Side-chain replacements in a nanobody against nas-13

The target was the peptidase M12A domain of zinc metalloproteinase nas-13 from Caenorhabditis elegans.

Target sequence: NAVRQTYLKWEQARIPYTISSQYSSYSRSKIAEAIEEYRKKTCIDFSPKSAGDLDYIHIVPDDGCYSLVGRIGGKQPVSLGDGCIQKGIIIHELMHAVGFFHEQSRADRDEYVKINWSNVEAGLQDQFDKYSLNMIDHLGTKYDYGSVMHYAPTAFSKNGKPTIEPIEKNVEIGQRAGFSENDIYKINMLYNCP

Starting nanobody, numbered sequentially rather than by an antibody scheme: QLQLVESGGGLVQPGGSLRLSCEASGFTSGILRTGWYRQAPGKQRELVAFILDGGSTRYADSVKGRFTISRDNAKNTVYLQMNSLRPEDTAIYYCAAIDDPRRIQREYWGKGTPVTVSS

Co-folded model of the target and the binder:
């Protein structure tokens, strides 16, 4: 579920960043904790933008939690608004910027999850689109229910009922505690980490 | 649904010029990046140039100084002015755009316009 095109990857596995001055010291410390997880477990180097960096992420308290996927070019937002200042959610949004789509967007997702379309909010069906292997790379990994990039059961639900359910019994989806083992493996494969 | 239509390709002699056009149509929530890509027979598709929503441009090293990408917002059209053309510029040129409607990043591709540089 990684970007396949080389121009969408960050050069030297370095992601320059800026952080909005609007964040509290608490929020800045939680962002730093998430960045440290990347340093400890991957070769991804989130480091402050210098004057020569043309491509970078800007971490901003906009409306909601979101990020563009991979390196688009120029300044690109990573929004961590109200409710987003949790280590696992920050890791999730930063993993988009690294170059990963959601786990359930994998080309093989229909073998692993069922989409309950009747519970999906009208007009938001495209939030459950999957991508072909021409667009994404599974990096030789199996579908990972425990990925920090997997939707929670009620994502985009209009009625509070599950919109997405695992086919496999007794598995949980939507965790936001931190990286799964496969999350770390995929990042390190995408960037050829030592 | 965003649709991209390329035009302006053709046969041209070395040293000549062509201007490619990429006209965008359909429902969109805003285009983040529009780019030109090219693919010669038996080769991988490669980035030629792109223009960002804010107007910043980037070019492949092989075309810097010869090609210029620009945008006409009134016509929803992105242009690639190709000057000092060389035989190695021969390829099918594709327009592609990245859009992010409702925070689903999507990439759209045109059908391509062939360019042949030959004496």
């Amino acid at each position: 579920n990684a970007v396949r095109q080389t121009y969408l990857k960050w050069e030297q596995a370095r992601i320059p960043y800026t952080i909005s001055s609007q964040y509290s010291s608490y929020s800045r410390s939680k962002i730093a904790e998430a960045i440290e997880e990347y340093r400890k477990k991957t070769c991804i180097d989130f480091s402050p933008k210098s004057a020569g960096d043309l491509d970078y992420i800007h971490i901003v308290p906009d409306d909601g939690c979101y990020s563009l996927v991979g390196r688009i070019g120029g300044k690109q937002p990573v929004s961590l608004g109200d409710g987003c200042i949790q280590k696992g959610i920050i890791i999730h949004e930063l993993m988009h910027a690294v170059g990963f789509f959601h786990e359930q967007s994998r080309a093989d997702r229909d073998e692993y999850v069922k989409i309950n379309w009747s519970n999906v909010e009208a007009g938001l069906q495209d939030q459950f689109d999957k991508y072909s292997l021409n667009m994404i790379d599974h990096l030789g990994t199996k579908y990972d229910y425990g990925s920090v990039m997997h939707y929670a059961p009620t994502a985009f639900s209009k009625n509070g009922k599950p919109t997405i359910e695992p086919i496999e019994k007794n598995v949980e989806i939507g965790q936001r505690a931190g990286f799964s083992e496969n999350d770390i493996y995929k990042i390190n494969m995408l960037y050829n980490c030592p | 649904q965003l649709q991209l239509v390329e035009s302006g390709g053709g046969l041209v002699q070395p040293g000549g010029s062509l201007r490619l056009s990429c006209e965008a149509s359909g429902f969109t929530s805003g285009i983040l990046r529009t780019g030109w890509y090219r693919q010669a027979p038996g080769k991988q598709r490669e980035l030629v140039a792109f223009i960002l929503d804010g107007g910043s441009t980037r070019y492949a090293d092989s075309v810097k100084g010869r090609f210029t990408i620009s945008r006409d917002n009134a016509k929803n059209t992105v242009y690639l002015q190709m000057n000092s053309l060389r035989p190695e510029d021969t390829a099918i040129y594709y327009c592609a755009a990245i859009d992010d409607p409702r925070r689903i990043q999507r990439e759209y591709w045109g059908k391509g316009t062939p360019v042949t540089v030959s004496s």

All structures and binding outcomes described here were predicted by computation, and none came from an experiment.

The first mutant carried Arg106→Tyr in the binder's CDR3, where the arginine formed salt bridges with target Asp126 and Asp129. Versus the starting design, which served as the baseline, it was predicted to be the weaker binder and was dropped. No reliable binding pose emerged, but a neutral tyrosine presumably could not replace a positive charge beside two carboxylates.

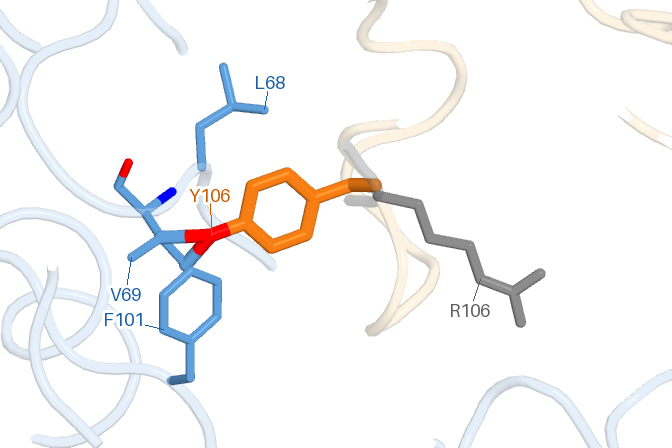
Arg106→Tyr, with the old binder overlaid on the new pose, the old side chain gray, the new one orange, and target Leu68, Val69 and Phe101 blue. These views use one predicted model apiece and draw its polar contacts as dashes; the description keeps to bonds found in a majority of the models.

The second mutant combined Arg106→Tyr with Arg103→Phe, at a CDR3 position that rested against target Tyr66. With both replacements, the complex was expected to be far less stable, so the baseline stood. The binder could not be placed with confidence. The loss exceeded that from Arg106→Tyr alone, suggesting that phenylalanine at 103 added a cost of its own.

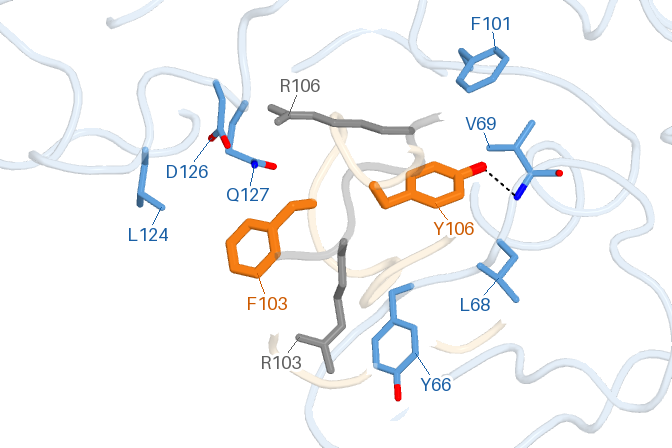
Arg106→Tyr and Arg103→Phe with target Tyr66, Leu68, Asp126 and Gln127.

Next came Phe50→Val in CDR2, with Arg103→Met and Gln105→Met in CDR3. Phe50 only grazed target Ile72, and Arg103 lay against target Tyr66. Gln105 packed against target Val69, hydrogen-bonded to that residue's backbone, and used its own backbone to bond with target Tyr131. Here the replacements sharply lowered predicted binding and were discarded. The pose was uncertain. Methionine lacks glutamine's hydrogen-bonding amide, a plausible cost, though no single replacement could be blamed.

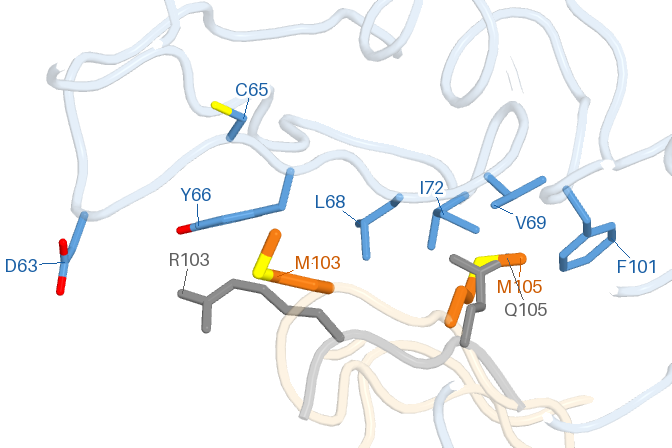
Gln105→Met and Arg103→Met with target Asp63, Tyr66, Leu68 and Val69.

The fourth mutant carried Arg33→Leu in CDR1, with Arg102→Lys and Glu107→Leu in CDR3. Arg33 touched target Tyr7 and Ile72 and bonded to the latter's backbone. Arg102 formed a salt bridge with target Asp126 and hydrogen bonds with target Gly123 and Gln127, while Glu107 bonded to target Tyr7 and touched target Met135. The prediction flagged a large affinity loss, leaving the baseline unchanged. No dependable pose showed why, but two leucines in place of charged residues may have left polar partners unsatisfied.

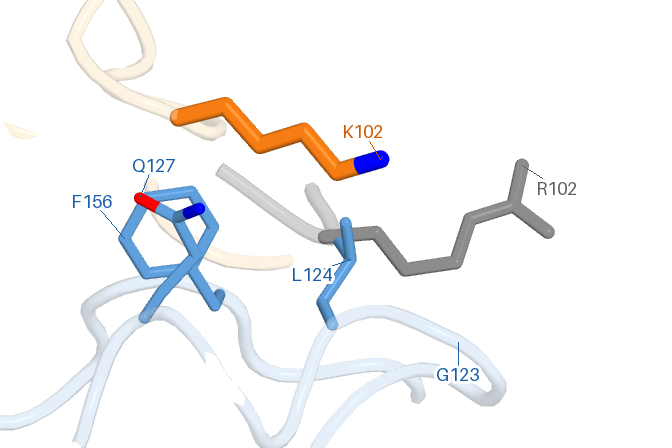
Arg102→Lys, with the old binder overlaid on the new pose, beside target Gly123, Leu124, Gln127 and Phe156.

The fifth mutant joined Arg33→Leu to Arg106→Lys and Glu107→Met. Between them, the old residues contacted target Tyr7, Ile72, Asp126, Asp129 and Met135. For this combination, predicted binding suffered greatly, and the starting design remained the baseline. Again the pose was unresolved. Keeping a positive charge at 106 was apparently not enough when the polar side chains at 33 and 107 were removed.

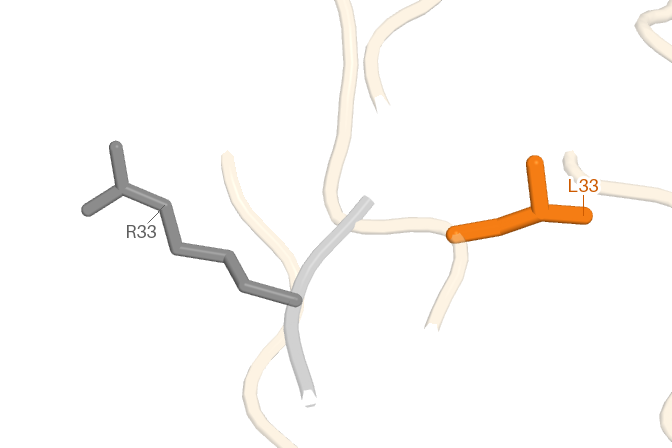
Arg33→Leu, with the old binder overlaid on the new pose and no target residue close enough to draw.

The sixth mutant carried Ile98→Leu and Asp100→Tyr in CDR3, where Ile98 touched target Ile72 and Asp100 touched target Leu68. Versus the baseline, it was predicted to be a far stronger binder, and it became the new baseline. Leu98 kept the Ile72 contact. Tyr100 packed against both Leu68 and Tyr66 of the target and hydrogen-bonded to the backbone of target Ser67. An aromatic ring probably suited this largely nonpolar patch better than a carboxylate did, although the two replacements were not tested separately.

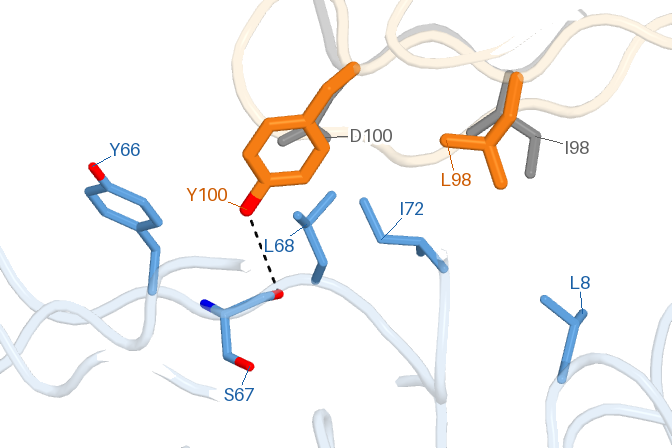
Asp100→Tyr and Ile98→Leu with target Leu8, Tyr66, Ser67, Leu68 and Ile72.

On that background came Arg58→Lys in CDR2, with Arg103→Tyr and Ile104→Thr in CDR3. Arg58 touched target Leu54 and paired with target Asp55. Arg103, still against target Tyr66, now also bonded to the backbone of target Asp63, and Ile104 rested on target Asp126 and Gln127. With these replacements, the modelled complex was much less stable, and none was kept. No trustworthy pose was found. Shorter side chains at 58 and 104 and the missing guanidinium group at 103 could each have contributed.

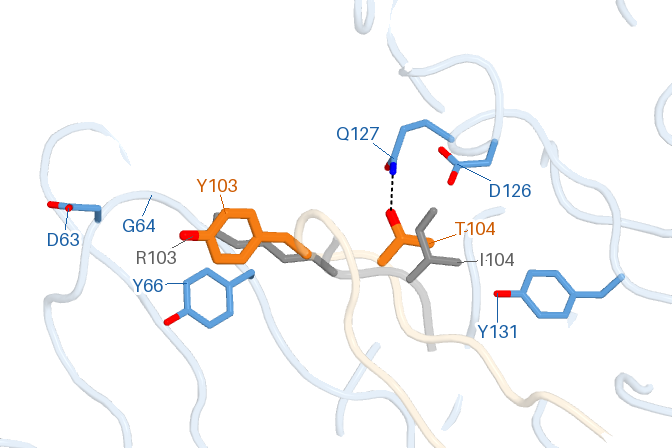
Ile104→Thr and Arg103→Tyr with target Asp63, Tyr66, Asp126 and Gln127.

The eighth mutant carried Gly54→Ser, Ser56→Asp and Thr57→Lys, at CDR2 positions with no persistent target contact. Here the replacements raised predicted binding slightly, and all three entered the baseline. The new residues made no lasting contact either, so the interface did not explain the gain.

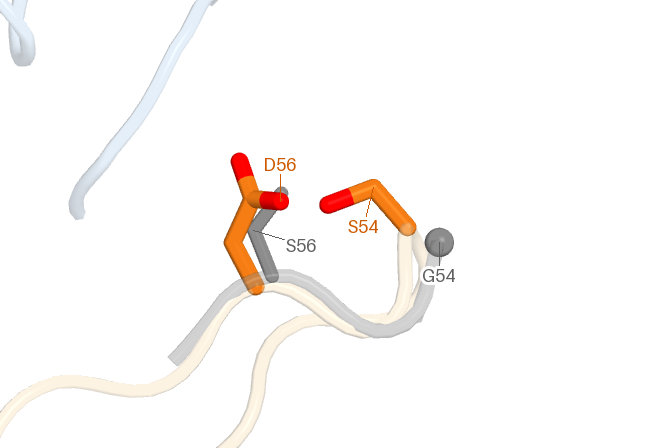
Gly54→Ser and Ser56→Asp, with no target residue close enough to draw.

The ninth mutant carried Arg103→Tyr alone, replacing the arginine that reached target Tyr66 and the Asp63 backbone. The prediction pointed to an affinity loss, and the arginine stayed. Tyr103 still packed against Tyr66 but made no bond to Asp63. Packing alone seemed unable to match a long side chain that could also donate a hydrogen bond.

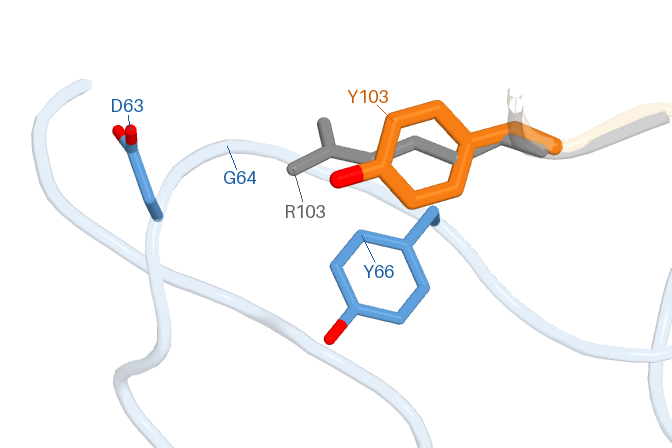
Arg103→Tyr with target Asp63, Gly64 and Tyr66.

The tenth mutant combined Leu52→Tyr and Arg58→His in CDR2 with Gln105→Leu. Leu52 lay on target Gly73, Arg58 engaged target Leu54 and Asp55, and Gln105 bonded with target Val69 and Tyr131. As for this set, computed binding suffered badly, and the baseline held. The pose was too uncertain to interpret. Histidine, shorter and mostly neutral, would probably pair poorly with Asp55, and leucine offers no side-chain hydrogen bond, but the effects could not be separated.

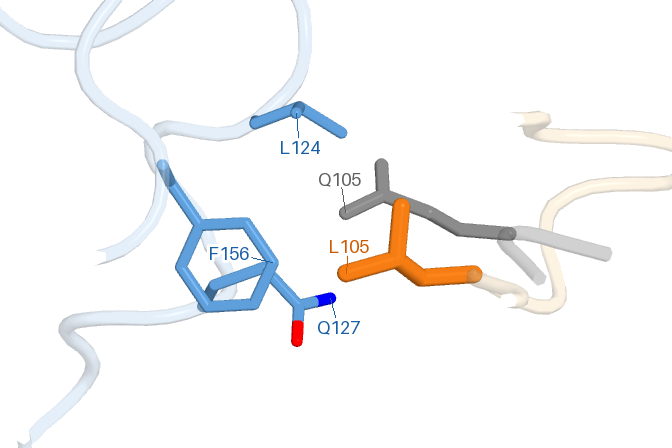
Gln105→Leu, with the old binder overlaid on the new pose, beside target Leu124, Gln127 and Phe156.

The next replacement, Arg103→Gly, removed the side chain that contacted target Asp63 and Tyr66. Versus the baseline, this mutant was predicted to bind more weakly and was set aside. Gly103 had no consistent contact, and binder Tyr100 lost its bond to target Ser67, while binder Trp109 gained packing against target Gln5 and Tyr7. The arginine may therefore have helped position the surrounding loop as well.

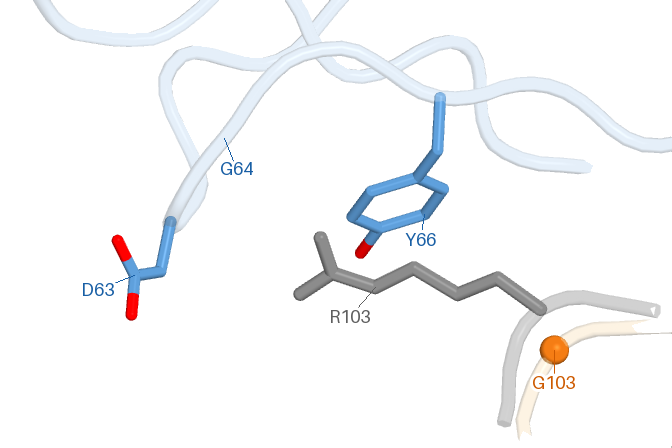
Arg103→Gly with target Asp63, Gly64 and Tyr66.

The twelfth mutant carried Leu52→Phe, Lys57→Thr and Ile104→Arg. Leu52 touched target Gly73, Lys57 had no regular partner, and Ile104 lay on target Asp126 and Gln127. Given these replacements, the complex was expected to be less stable, so they were not retained. Phe52 covered target Gly73 and Gly74. Arg104 bonded to the Asp126 backbone and to target Tyr131, packing against Gln127 and Tyr131, and binder Gln44 reached target Thr6. However, binder Arg58 left target Leu54 and Asp55 for Gly74, and binder Arg106 lost target Asp129. The broken salt bridges may have outweighed the added contacts.

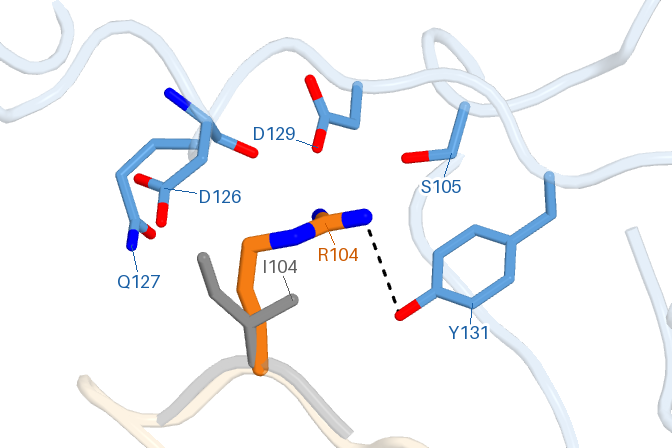
Ile104→Arg with target Ser105, Asp126, Gln127, Asp129 and Tyr131.

The thirteenth mutant restored three starting residues through Ser54→Gly, Asp56→Ser and Tyr100→Asp. Of the outgoing residues, only Tyr100 steadily engaged the target, at Tyr66, Ser67 and Leu68. Here the reversions greatly lowered predicted binding, and the baseline was kept. Asp100 touched only Leu68, and binder Arg103 lost its bond to target Asp63. Because Leu98 was still present and the CDR2 replacements had brought only a slight gain, losing Tyr100 was the likeliest main cause.

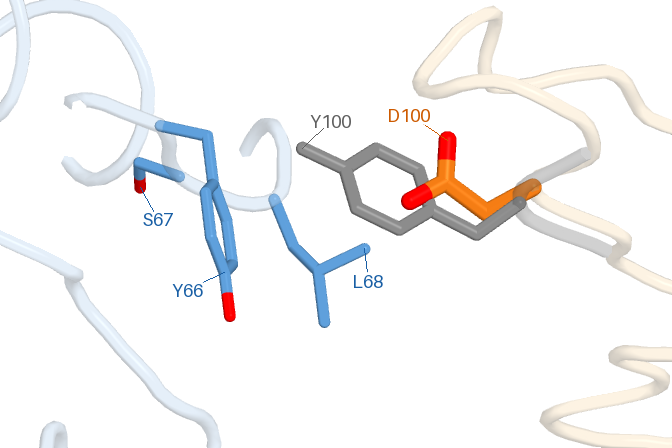
Tyr100→Asp with target Tyr66, Ser67 and Leu68.

The fourteenth mutant combined Leu32→Met in CDR1 with Leu98→Met and Arg103→Phe. Leu32 touched target Leu68, Leu98 touched target Ile72, and Arg103 engaged target Asp63 and Tyr66. The prediction signalled an affinity loss, and the mutant was dropped. Both methionines kept the old contacts, with Met32 also reaching Ile72. Phe103 retained Tyr66 but lacked the Asp63 bond, a possible cause that echoed Arg103→Tyr, though the methionines may have contributed.

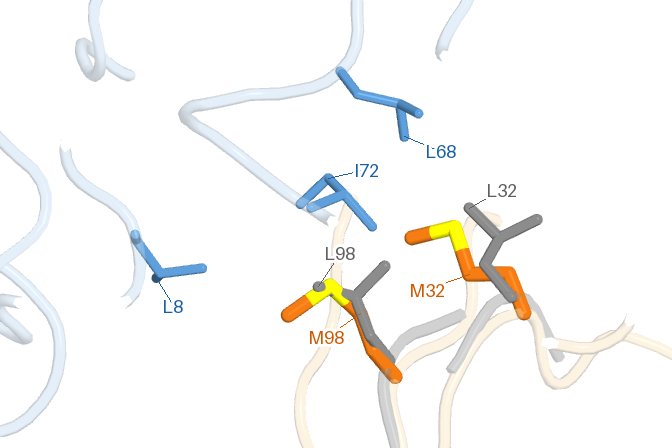
Leu32→Met and Leu98→Met with target Leu8, Leu68 and Ile72.

The fifteenth mutant carried Pro101→Arg, at a CDR3 position without sustained target contact. With this replacement, predicted binding improved slightly, and it joined the baseline. Arg101 made no sustained contact either, but its neighbour Arg102 regained a hydrogen bond to the backbone of target Gly123, seen earlier in the starting design. Removing proline's backbone constraint may have let the loop adjust.

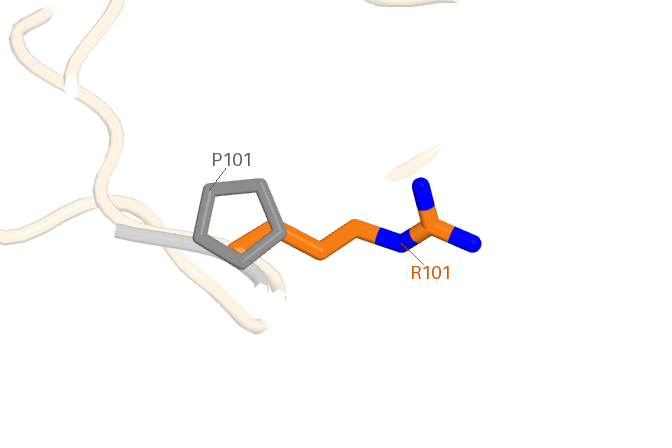
Pro101→Arg, with no target residue close enough to draw.

This mutant was the best design overall, carrying Gly54→Ser, Ser56→Asp, Thr57→Lys, Ile98→Leu, Asp100→Tyr and Pro101→Arg. It was predicted to bind far better than the starting nanobody, and its interface was modelled with confidence.

Final sequence: QLQLVESGGGLVQPGGSLRLSCEASGFTSGILRTGWYRQAPGKQRELVAFILDSGDKRYADSVKGRFTISRDNAKNTVYLQMNSLRPEDTAIYYCAALDYRRRIQREYWGKGTPVTVSS

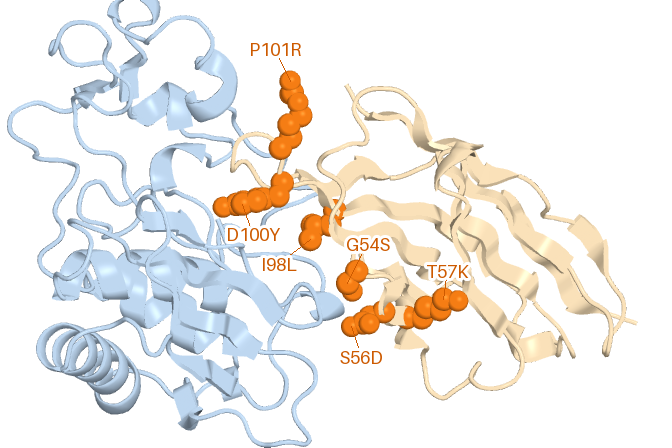
The whole final complex, with the target pale blue, the binder pale orange and side chains that differ from the start as orange spheres.

Against this target, the predictions favored an interface carried mainly by CDR3. They preferred tyrosine at binder position 100, packing against target Tyr66 and Leu68 and bonding to the Ser67 backbone, alongside leucine at 98 on target Ile72. They also favored arginine at 103, reaching the backbone of target Asp63, and at 106, pairing with target Asp129. The small gains at 54, 56, 57 and 101 came without steady direct contacts.

Other preferences were less certain, because those positions changed only in groups. The best design kept the polar binder residues Arg33, Arg58, Arg102, Gln105 and Glu107 for hydrogen bonds and salt bridges, and the aliphatic Leu32, Leu52 and Ile104 for packing. Framework Tyr37, against target Tyr7, was never varied. The predictions disfavored aspartate at 100, aromatic residues or glycine at 103, tyrosine at 106, and combinations that traded polar anchors for hydrophobic side chains or added contacts at the expense of existing salt bridges.